# Reading an interface step by step: a nanobody against an IS200-like transposase

The target was a bacterial protein, the transposase IS200-like domain-containing protein, whose family moves mobile DNA elements within genomes. The binder was a nanobody of 119 residues. Everything reported here, structures and outcomes alike, was computed; nothing was measured in an assay, and whether any of these designs really binds is unknown.

Target sequence: MPRRKRYLIANMPYHVVQRGHNRNNCFYDDIDKACYLSILETHLPAFKIQLHAFVLMSNHVHLLMTAQQNGAISRLMQNLGRDYVHYFNKRYNRVGTLWDGRFKDSLVDTDQYFLTCQRYIELNPVRAKMVDQPADYHWSSYHANARGINISVVTPHSVYINLADTIGQRVANYRALFEHDVCADDLMSIRRAINHNYPLASESFITSISNKYDIDFGRCHKGRPEKGQSE

Starting nanobody: QVQLQESGGGLVQAGGSLRLSCAASGTLSSILAVGWYRQAPGKQREWVAGITWPGSTFYADFVKGRFTISRDNAKNTVFLQMNSLKPEDTAVYYCNRVNPRNREADGPWGKGTQVTVSS

Backbone model:
């Protein structure tokens, strides 16, 4: 059977998730996480990709990215994943795979879902009950986007930039959005989209993109979400 | 590129203490990891300690709790507190951007700061 084609469209933001094999940890300590970000810092400009948000969880990662060229996100994830596995196996005297197959991806409708998806990523440690507040988890883009800390790998998206004219007010306006959790409907939509490699968008947006780029996204099932796959 | 400048070295008796400073010319928090290296006469430069941008620290085995690395983002400065100094700690000390993957320095070297520990 032919491999299902990925539709990693240039200049559109994508939510990307990569999990550890058999739900095993892909990071044991802060040095592992720093190494992952260092490798990412090398590859982002090499593939002309902007990273807008991230979180490094013990057994998986979330990235929110926009590339200048079609398919560049897949090439970045392949190189990043390979280089990190080489480091991890060497440090922990392991052989074999670290990642659970190919990464998941979801095209994000910029106008409707971008800030919600960015918040979803940065709230992951709170949803996972690792911390009470997103500021208490060090390995996320929350510190850049909600606290104004310069993190080299984070490039603001125009939707985030348009929250305000000054950096200080922009940070404050974004942080204010965290006074409310991501609502249950949005959580369901984000989880369903990423689990099925399906756009996080309205049906009219999906139809428009499908027609414009001659893409068949298939269908996203509206059934009960599979347990444990969206976190 | 952010420039890093070392200071705080000097002459001290064995068992004494020194605090080294690494001042950044730009935003320190933009660097994933900053650390200290040292080079004794006739020896290769070696990594001593590092600190990640959120503040997690890591040390070479020979440090054995004697040195403490810290950072002050408001002052754009990384510090190395060196206690229980030994003559073997005599070296020129440098700060640099640390590649967490392999502990190698990623940036240009400064002049360093001389630490001399007399017996």
């Amino acid at each position: 059977m032919p491999r299902r084609k990925r539709y990693l469209i240039a200049n559109m933001p994508y939510h990307v998730v990569q999990r550890g094999h058999n739900r095993n940890n892909c990071f044991y300590d802060d040095i592992d996480k720093a190494c992952y970000l260092s490798i990412l810092e090398t590859h982002l400009p090499a593939f002309k990709i902007q990273l807008h948000a991230f979180v490094l969880m013990s057994n998986h990662v979330h990235l929110l990215m926009t590339a200048q060229q079609n398919g560049a996100i897949s090439r970045l994830m392949q190189n990043l994943g390979r280089d990190y596995v080489h480091y991890f196996n060497k440090r922990y005297n392991r052989v074999g795979t670290l990642w659970d197959g190919r990464f998941k991806d979801s095209l994000v409708d910029t106008d409707q879902y971008f800030l919600t998806c960015q918040r979803y990523i940065e709230l992951n440690p709170v949803r996972a009950k690792m911390v009470d507040q997103p500021a208490d988890y060090h390995w996320s883009s929350y510190h850049a986007n909600a606290r104004g800390i310069n993190i080299s790998v984070v490039t603001p998206h125009s939707v985030y930039i348009n929250l305000a004219d000054t950096i200080g007010q922009r940070v404050a306006n974004y942080r204010a959005l965290f006074e409310h959790d991501v609502c249950a409907d949005d959580l369901m939509s984000i989880r369903r989209a990423i689990n099925h490699n399906y756009p996080l968008a309205s049906e009219s947006f999906i139809t428009s993109i499908s027609n414009k780029y001659d893409i068949d996204f298939g269908r996203c099932h509206k059934g009960r979400p599979e347990k444990g796959q969206s976190e | 590129q952010v420039q890093l400048q070392e200071s705080g070295g000097g002459l001290v008796q064995a068992g004494g203490s020194l605090r080294l400073s690494c001042a950044a010319s730009g935003t320190l928090s933009s660097i994933l990891a900053v650390g200290w290296y040292r080079q004794a006469p006739g020896k290769q430069r070696e990594w001593v300690a590092g600190i990640t941008w959120p503040g997690s620290t890591f040390y070479a085995d020979f440090v054995k709790g004697r040195f403490t690395i810290s950072r002050d983002n408001a002052k754009n400065t990384v510090f190395l507190q060196m206690n229980s100094l030994k003559p073997e700690d005599t070296a020129v000390y440098y700060c640099n951007r640390v590649n967490p993957r392999n502990r190698e320095a990623d940036g240009p070297w400064g002049k360093g700061t001389q630490v001399t520990v007399s017996s």

Residues are numbered sequentially along each chain, not by an antibody scheme.

In its modelled pose, the starting design laid its three binding loops (CDRs) against a target helix running from about Asp30 to Glu41 and against nearby loops around His138, Trp139 and Ile151. From CDR1, the binder's Leu32 packed on the target's Leu37, Ser38 and Glu41. In CDR2, Thr52, Trp53 and Pro54 lay against the loop residues, Ser56 hydrogen-bonded to Asp30, and Phe58 covered Ile31. In CDR3, Arg97 formed a salt bridge with Glu41, Pro100 sat on Ala34, Cys35 and Ser38, and Arg101 lay against Cys35 and Tyr87. One feature looked unfavorable: the binder's Arg103 was close to the target's Arg91, which has the same charge.

Each step below mutated the current lead, the best design up to that point, and was compared with it.

## 1. W53Y/F58W

The double mutation W53Y/F58W, in CDR2, was expected to enhance affinity, and it became the current lead. Trp53 had packed on the target's His143 and Ile151, whereas Tyr53 made only a light contact with His138. Trp58 still covered Ile31, as Phe58 had. Elsewhere, the backbones of the binder's Ser30 and the target's Asn150 became hydrogen-bonded, Arg101 gained a salt bridge with Asp83, and Arg103 no longer crowded Arg91. Better-matched charges may have contributed, but the two mutations were not separated, so neither can be credited alone.

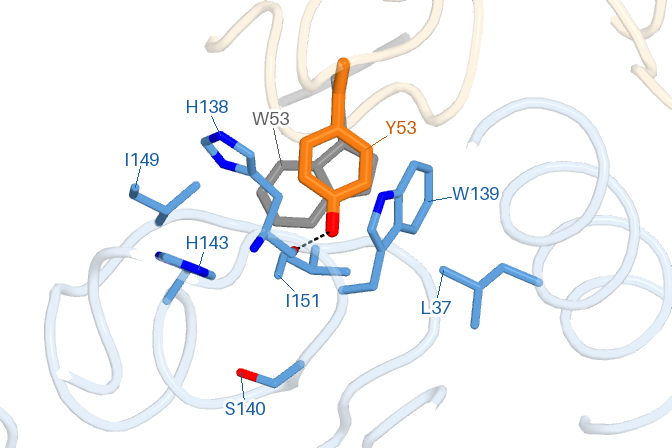
Close-up of W53Y near the target's Leu37, His138, Trp139, His143 and Ile151, with the old side chain in gray, the new one in orange and the target's residues in blue. These views use one predicted model apiece and draw its polar contacts as dashes; the discussion ignores those that don't recur across predictions.

## 2. Y53W/S56D

Y53W/S56D, again in CDR2, was expected to reduce affinity greatly, so the current lead stayed in place. Before the change, Tyr53 lightly touched the target's His138, and Ser56 both hydrogen-bonded to and packed on Asp30. With Trp53 and Asp56, the model gave no reliable placement for either residue. A plausible reason is charge: Asp56 would bring a second negative group up to the target's Asp30. The pair was tested together, however, so the share due to Trp53 is unknown.

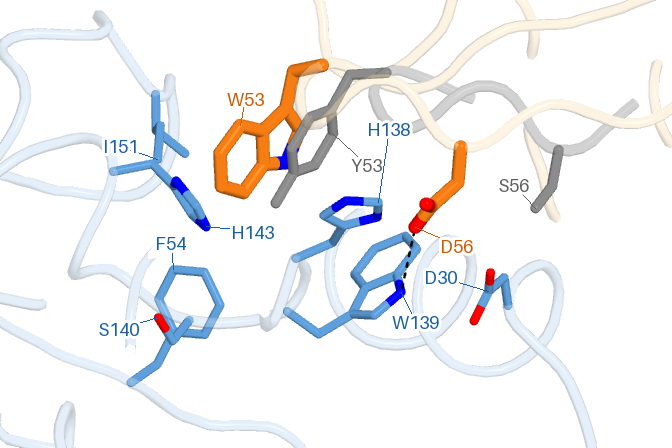
Close-up of Y53W and S56D near the target's Asp30, His138, Trp139 and Ile151.

## 3. T52G/S56T

T52G/S56T was expected to reduce affinity by a wide margin and was not carried forward. Thr52 had lightly touched the target's Ile31, Ala34 and Trp139, while Ser56 held Asp30. Neither Gly52 nor Thr56 could be placed with confidence. Glycine has no side chain with which to replace the threonine's contacts, which may explain part of the loss. Threonine is bulkier than serine, but the result does not show which of the two changes did the harm.

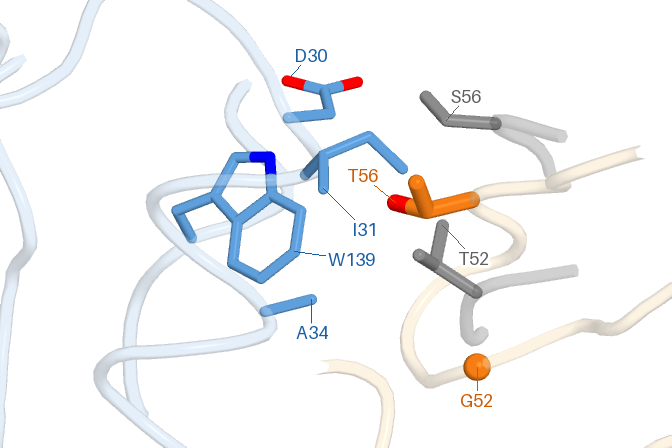
Close-up of S56T and T52G near the target's Asp30, Ile31, Ala34 and Trp139.

## 4. S29A/S30R

In CDR1, S29A/S30R was also expected to reduce affinity greatly, leaving the current lead as it was. Ser29 had brushed the target's Ile149 and Asn150, and Ala29 kept no steady contact. Ser30 had packed on Asn150 and shared a backbone-to-backbone hydrogen bond with it; Arg30 still packed there, but the hydrogen bond was gone. The much larger, charged arginine may have disturbed this close approach, though the loss of Ser29 could have mattered as well.

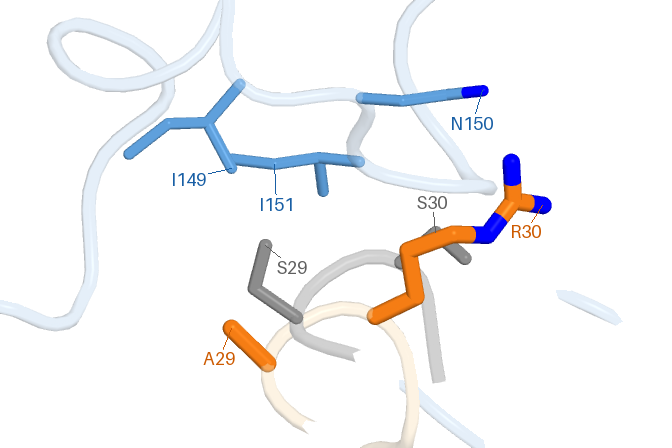
Close-up of S30R and S29A near the target's Ile149, Asn150 and Ile151.

## 5. P100V

P100V, in CDR3, was expected to reduce affinity, and the current lead was retained. Val100 packed on the same target residues as Pro100, namely Ala34, Cys35 and Ser38, and its backbone gained a hydrogen bond to Ser38. The visible losses were elsewhere: the backbone hydrogen bond between the binder's Ser30 and the target's Asn150, and the packing of Ser56 on Asp30. Local contacts therefore do not explain the outcome, although those distant losses may be part of it.

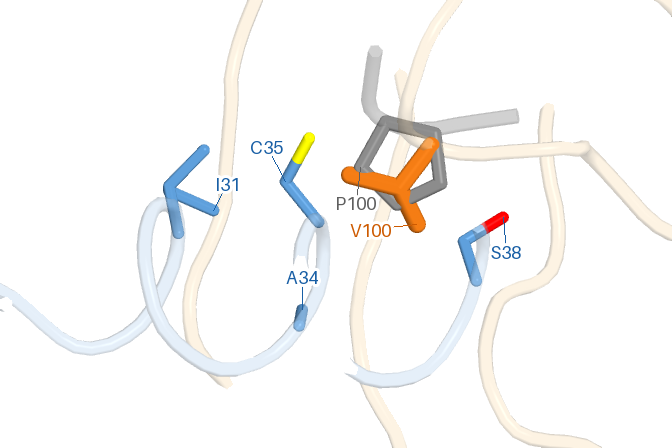
Close-up of P100V near the target's Ile31, Ala34, Cys35 and Ser38.

## 6. P100T

At the same position, P100T was expected to reduce affinity greatly, and it was set aside. Pro100 had packed on the target's Ala34, Cys35 and Ser38; Thr100 had no dependable position in the model. Threonine is close to valine in size but carries a hydroxyl group, so the added polarity is a likely reason why it fared worse here than valine had.

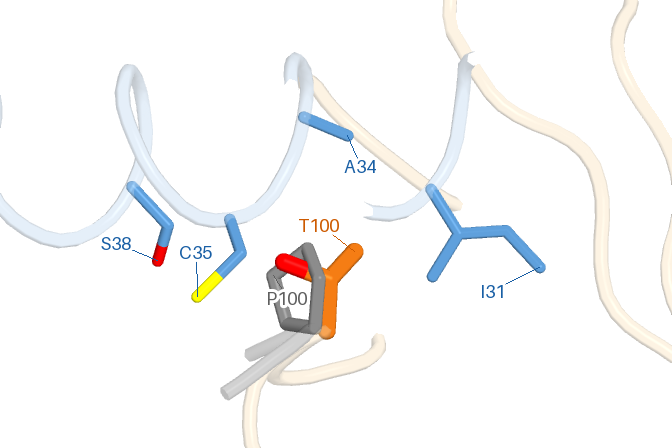
Close-up of P100T near the target's Ile31, Ala34, Cys35 and Ser38.

## 7. W58Y

W58Y, at the CDR2 residue covering the target's Ile31, was expected to reduce affinity greatly. The current lead kept its Trp58. That tryptophan had packed on Ile31, while the pose of Tyr58 was too uncertain to assign it any contact. Tyrosine is also aromatic, but it is smaller than tryptophan and has a polar hydroxyl, which may suit the greasy isoleucine less well.

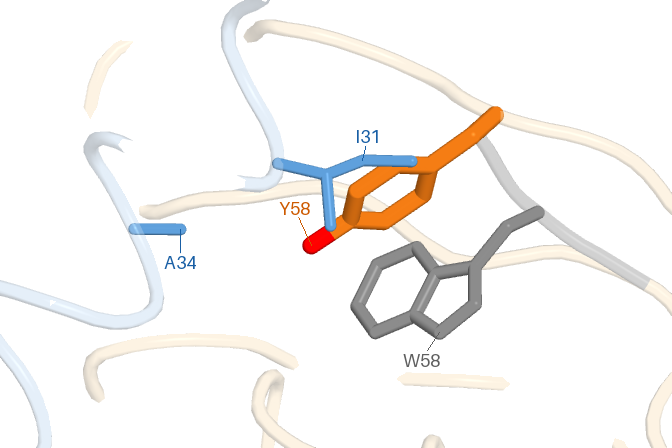
Close-up of W58Y near the target's Ile31 and Ala34.

## 8. P54V

P54V, in CDR2, was expected to enhance affinity greatly and became the current lead. Val54 packed on the target's His138 and Trp139, just as Pro54 had. The clearer change was next door, where the binder's Tyr53 now packed on Leu37 and Ile151. In exchange, the backbone hydrogen bond between Ser30 and Asn150 disappeared, as did the salt bridge between Arg101 and Asp83. The added nonpolar contact around Tyr53 probably outweighed those polar losses.

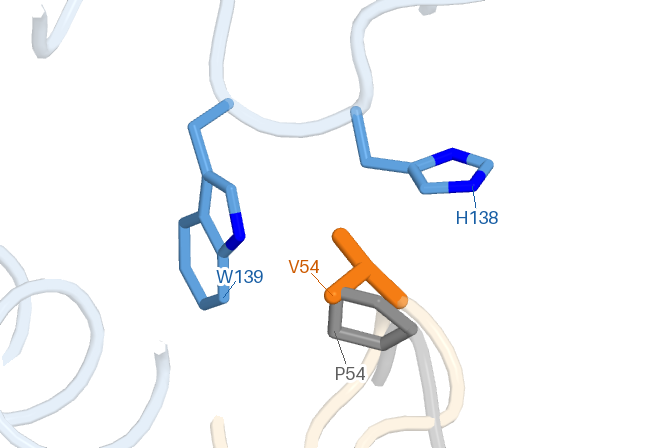
Close-up of P54V near the target's His138 and Trp139.

## 9. S56N

S56N, tested alone, was expected to reduce affinity greatly, so Ser56 remained in the current lead. The contacts offer little explanation. Asn56 still hydrogen-bonded to the target's Asp30 and packed on it, as Ser56 had, and the one recorded loss was the packing of the binder's Thr52 on Trp139. Asparagine is larger than serine, so a tight fit at this spot is possible, but that remains a guess.

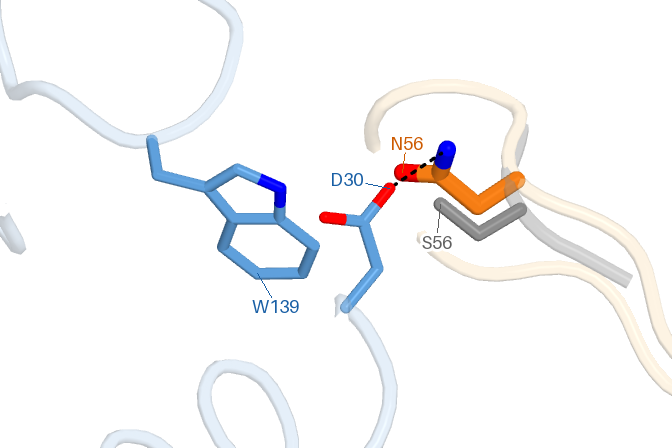
Close-up of S56N near the target's Asp30 and Trp139.

## 10. P100V

P100V was tried again, this time alongside Val54, and was expected to leave affinity about the same; the current lead was kept. Val100 once more packed on the target's Ala34, Cys35 and Ser38, with a backbone hydrogen bond to Ser38. The binder's Arg101 regained its salt bridge with Asp83 but lost its packing on Tyr87, and Thr52 no longer packed on Trp139. These gains and losses may roughly cancel. Compared with step 5, the result shows that the cost of a mutation can depend on the residues around it.

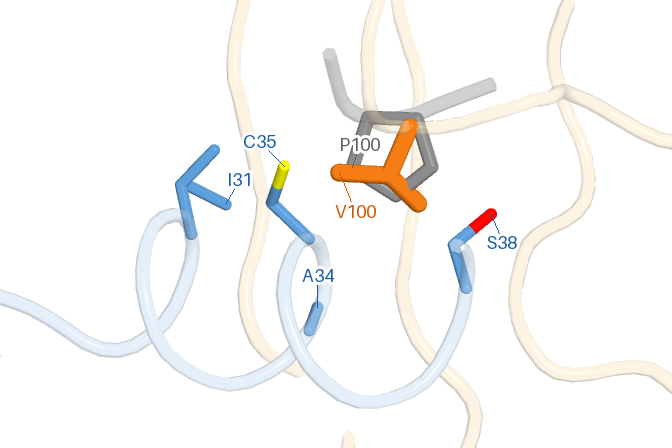
Close-up of P100V near the target's Ile31, Ala34, Cys35 and Ser38.

## 11. S30I/S56P

S30I/S56P, spanning CDR1 and CDR2, was expected to reduce affinity greatly and was not adopted. Ile30 made the same light contacts as Ser30, with the target's Glu41, Asn150 and Ser152. Pro56 packed on Asp30, His138 and Trp139 but lost the serine's hydrogen bond to Asp30, which a proline side chain cannot make. The backbone of Val54 gained a hydrogen bond to His138, while Leu32 lost its packing on Glu41. The missing bond to Asp30 is a reasonable suspect, but the two mutations were not tested apart.

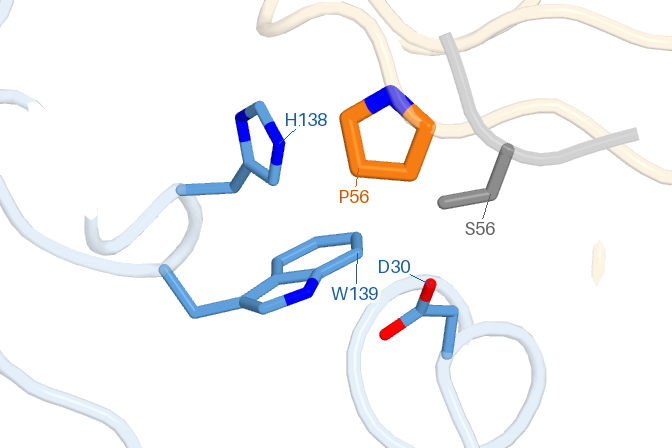
Close-up of S56P near the target's Asp30, His138 and Trp139.

## 12. W58M

W58M was expected to reduce affinity, though less severely than W58Y had been, and Trp58 stayed in the current lead. Met58 still packed on the target's Ile31, but the binder's Thr52 lost its packing on Trp139. Methionine is nonpolar, which suits Ile31, yet it lacks tryptophan's broad aromatic surface; that may account for the shortfall.

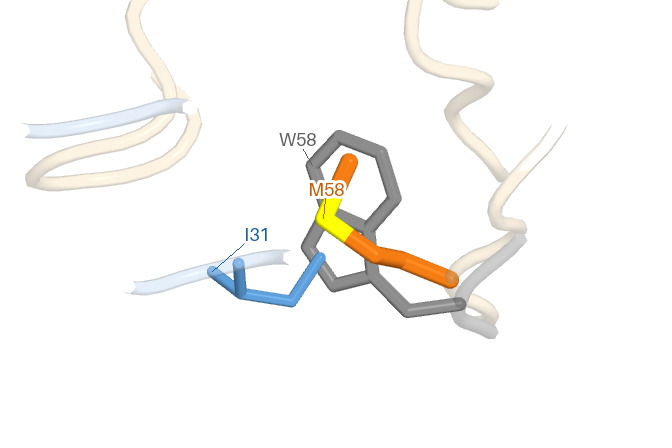
Close-up of W58M near the target's Ile31.

## 13. L32N

In CDR1, L32N was expected to reduce affinity greatly, and the current lead went forward with Leu32. That leucine had packed on the target's Leu37, Ser38 and Glu41. Asn32 instead packed on Ala34, its side chain hydrogen-bonding to that residue's backbone. Arg101 regained a salt bridge with Asp83, but Ser29 lost its hydrogen bond to the backbone of Asn150, Thr52 its packing on Trp139, and Tyr53 its packing on Leu37. The new polar contacts apparently did not make up for the lost nonpolar packing.

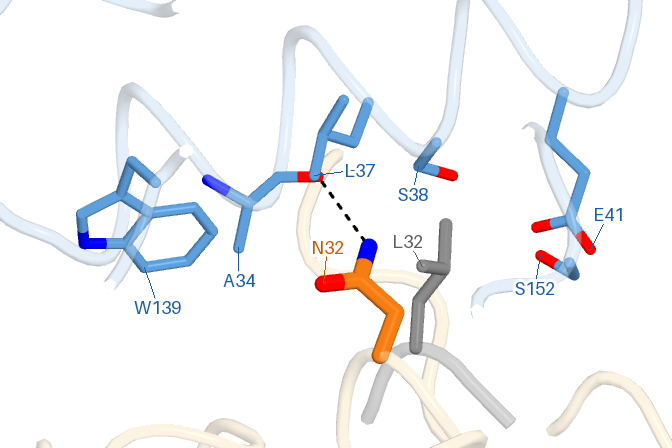
Close-up of L32N near the target's Ala34, Leu37, Ser38, Glu41 and Trp139.

## 14. R101Q

R101Q, in CDR3, was expected to leave affinity essentially unchanged, and the current lead was kept. Arg101 had packed on the target's Cys35, Ile39 and Tyr87; Gln101 kept the first two contacts and lost the third. Since Arg101 had no salt bridge in the current lead, removing its charge probably cost little.

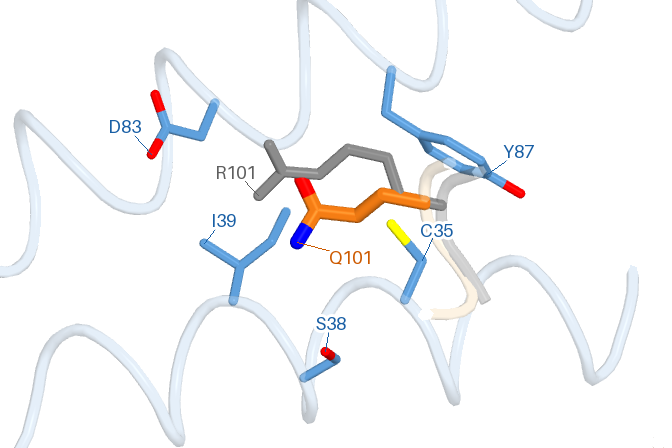
Close-up of R101Q near the target's Cys35, Ser38, Ile39, Asp83 and Tyr87.

## 15. L32K

L32K was expected to reduce affinity greatly, and Leu32 was retained. The leucine's packing on the target's Leu37, Ser38 and Glu41 gave way to a lysine that the model could not place reliably. Although Glu41 carries the opposite charge, a long charged chain is a poor substitute for a nonpolar one beside Leu37, which probably explains the result.

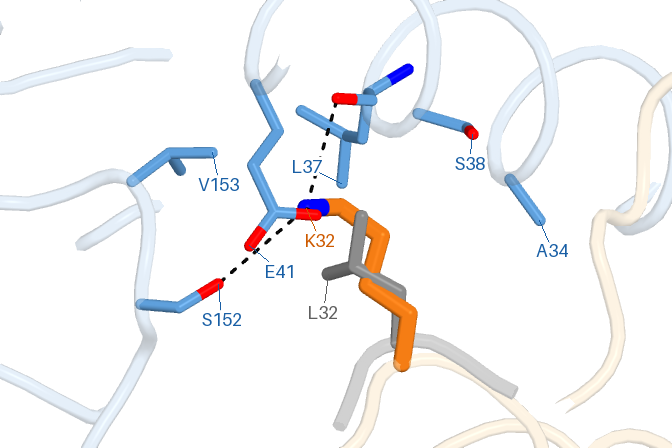
Close-up of L32K near the target's Ala34, Leu37, Ser38 and Glu41.

## The best design

The best design overall was the lead from step 8, which differs from the starting nanobody by W53Y/P54V/F58W. It was expected to bind with much higher affinity than the start.

Final nanobody: QVQLQESGGGLVQAGGSLRLSCAASGTLSSILAVGWYRQAPGKQREWVAGITYVGSTWYADFVKGRFTISRDNAKNTVFLQMNSLKPEDTAVYYCNRVNPRNREADGPWGKGTQVTVSS

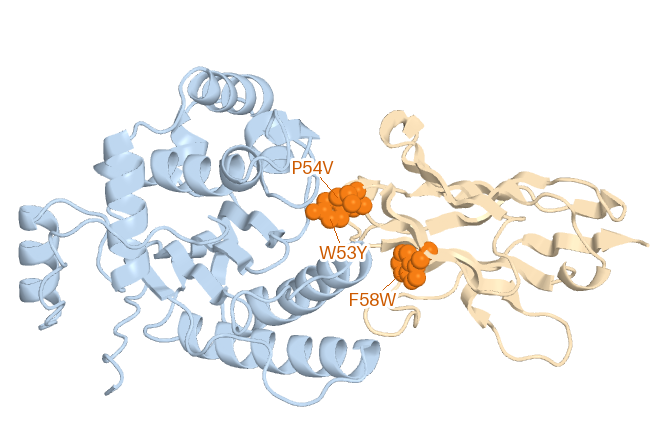
The whole final complex, with the target in pale blue, the binder in pale orange and the side chains that differ from the start shown as orange spheres.

## What this target wants from a binder

The predictions favor a nonpolar core set against the target's helix, with a few well-placed polar contacts at its edge. At position 32, leucine suits the surface around Leu37; both asparagine and lysine were expected to be costly. At 58, tryptophan over Ile31 was favored over tyrosine and methionine, while its advantage over phenylalanine was seen only together with W53Y. At 54, valine was clearly preferred to proline against His138 and Trp139, perhaps because it let Tyr53 pack better.

Position 56 calls for a small polar residue facing Asp30, and serine is the one to keep. Asparagine failed on its own; aspartate, threonine and proline failed only in pairs, so their individual costs are less certain. Adding negative charge beside Asp30 is best avoided.

At 100, a compact nonpolar residue fits against Ala34 and Cys35: proline was the safe choice, valine matched it only once Val54 was present, and threonine fared badly. Position 101 is more forgiving, since glutamine did about as well as arginine. Arg97, paired with Glu41, was never varied, so its importance is inferred from its contact alone. Ser29 and Ser30, near Asn150, are also best left alone, although they were never replaced one at a time.

The broader lesson is that keeping a contact does not guarantee keeping the predicted affinity: Asn56 held on to Asp30 and still fared far worse.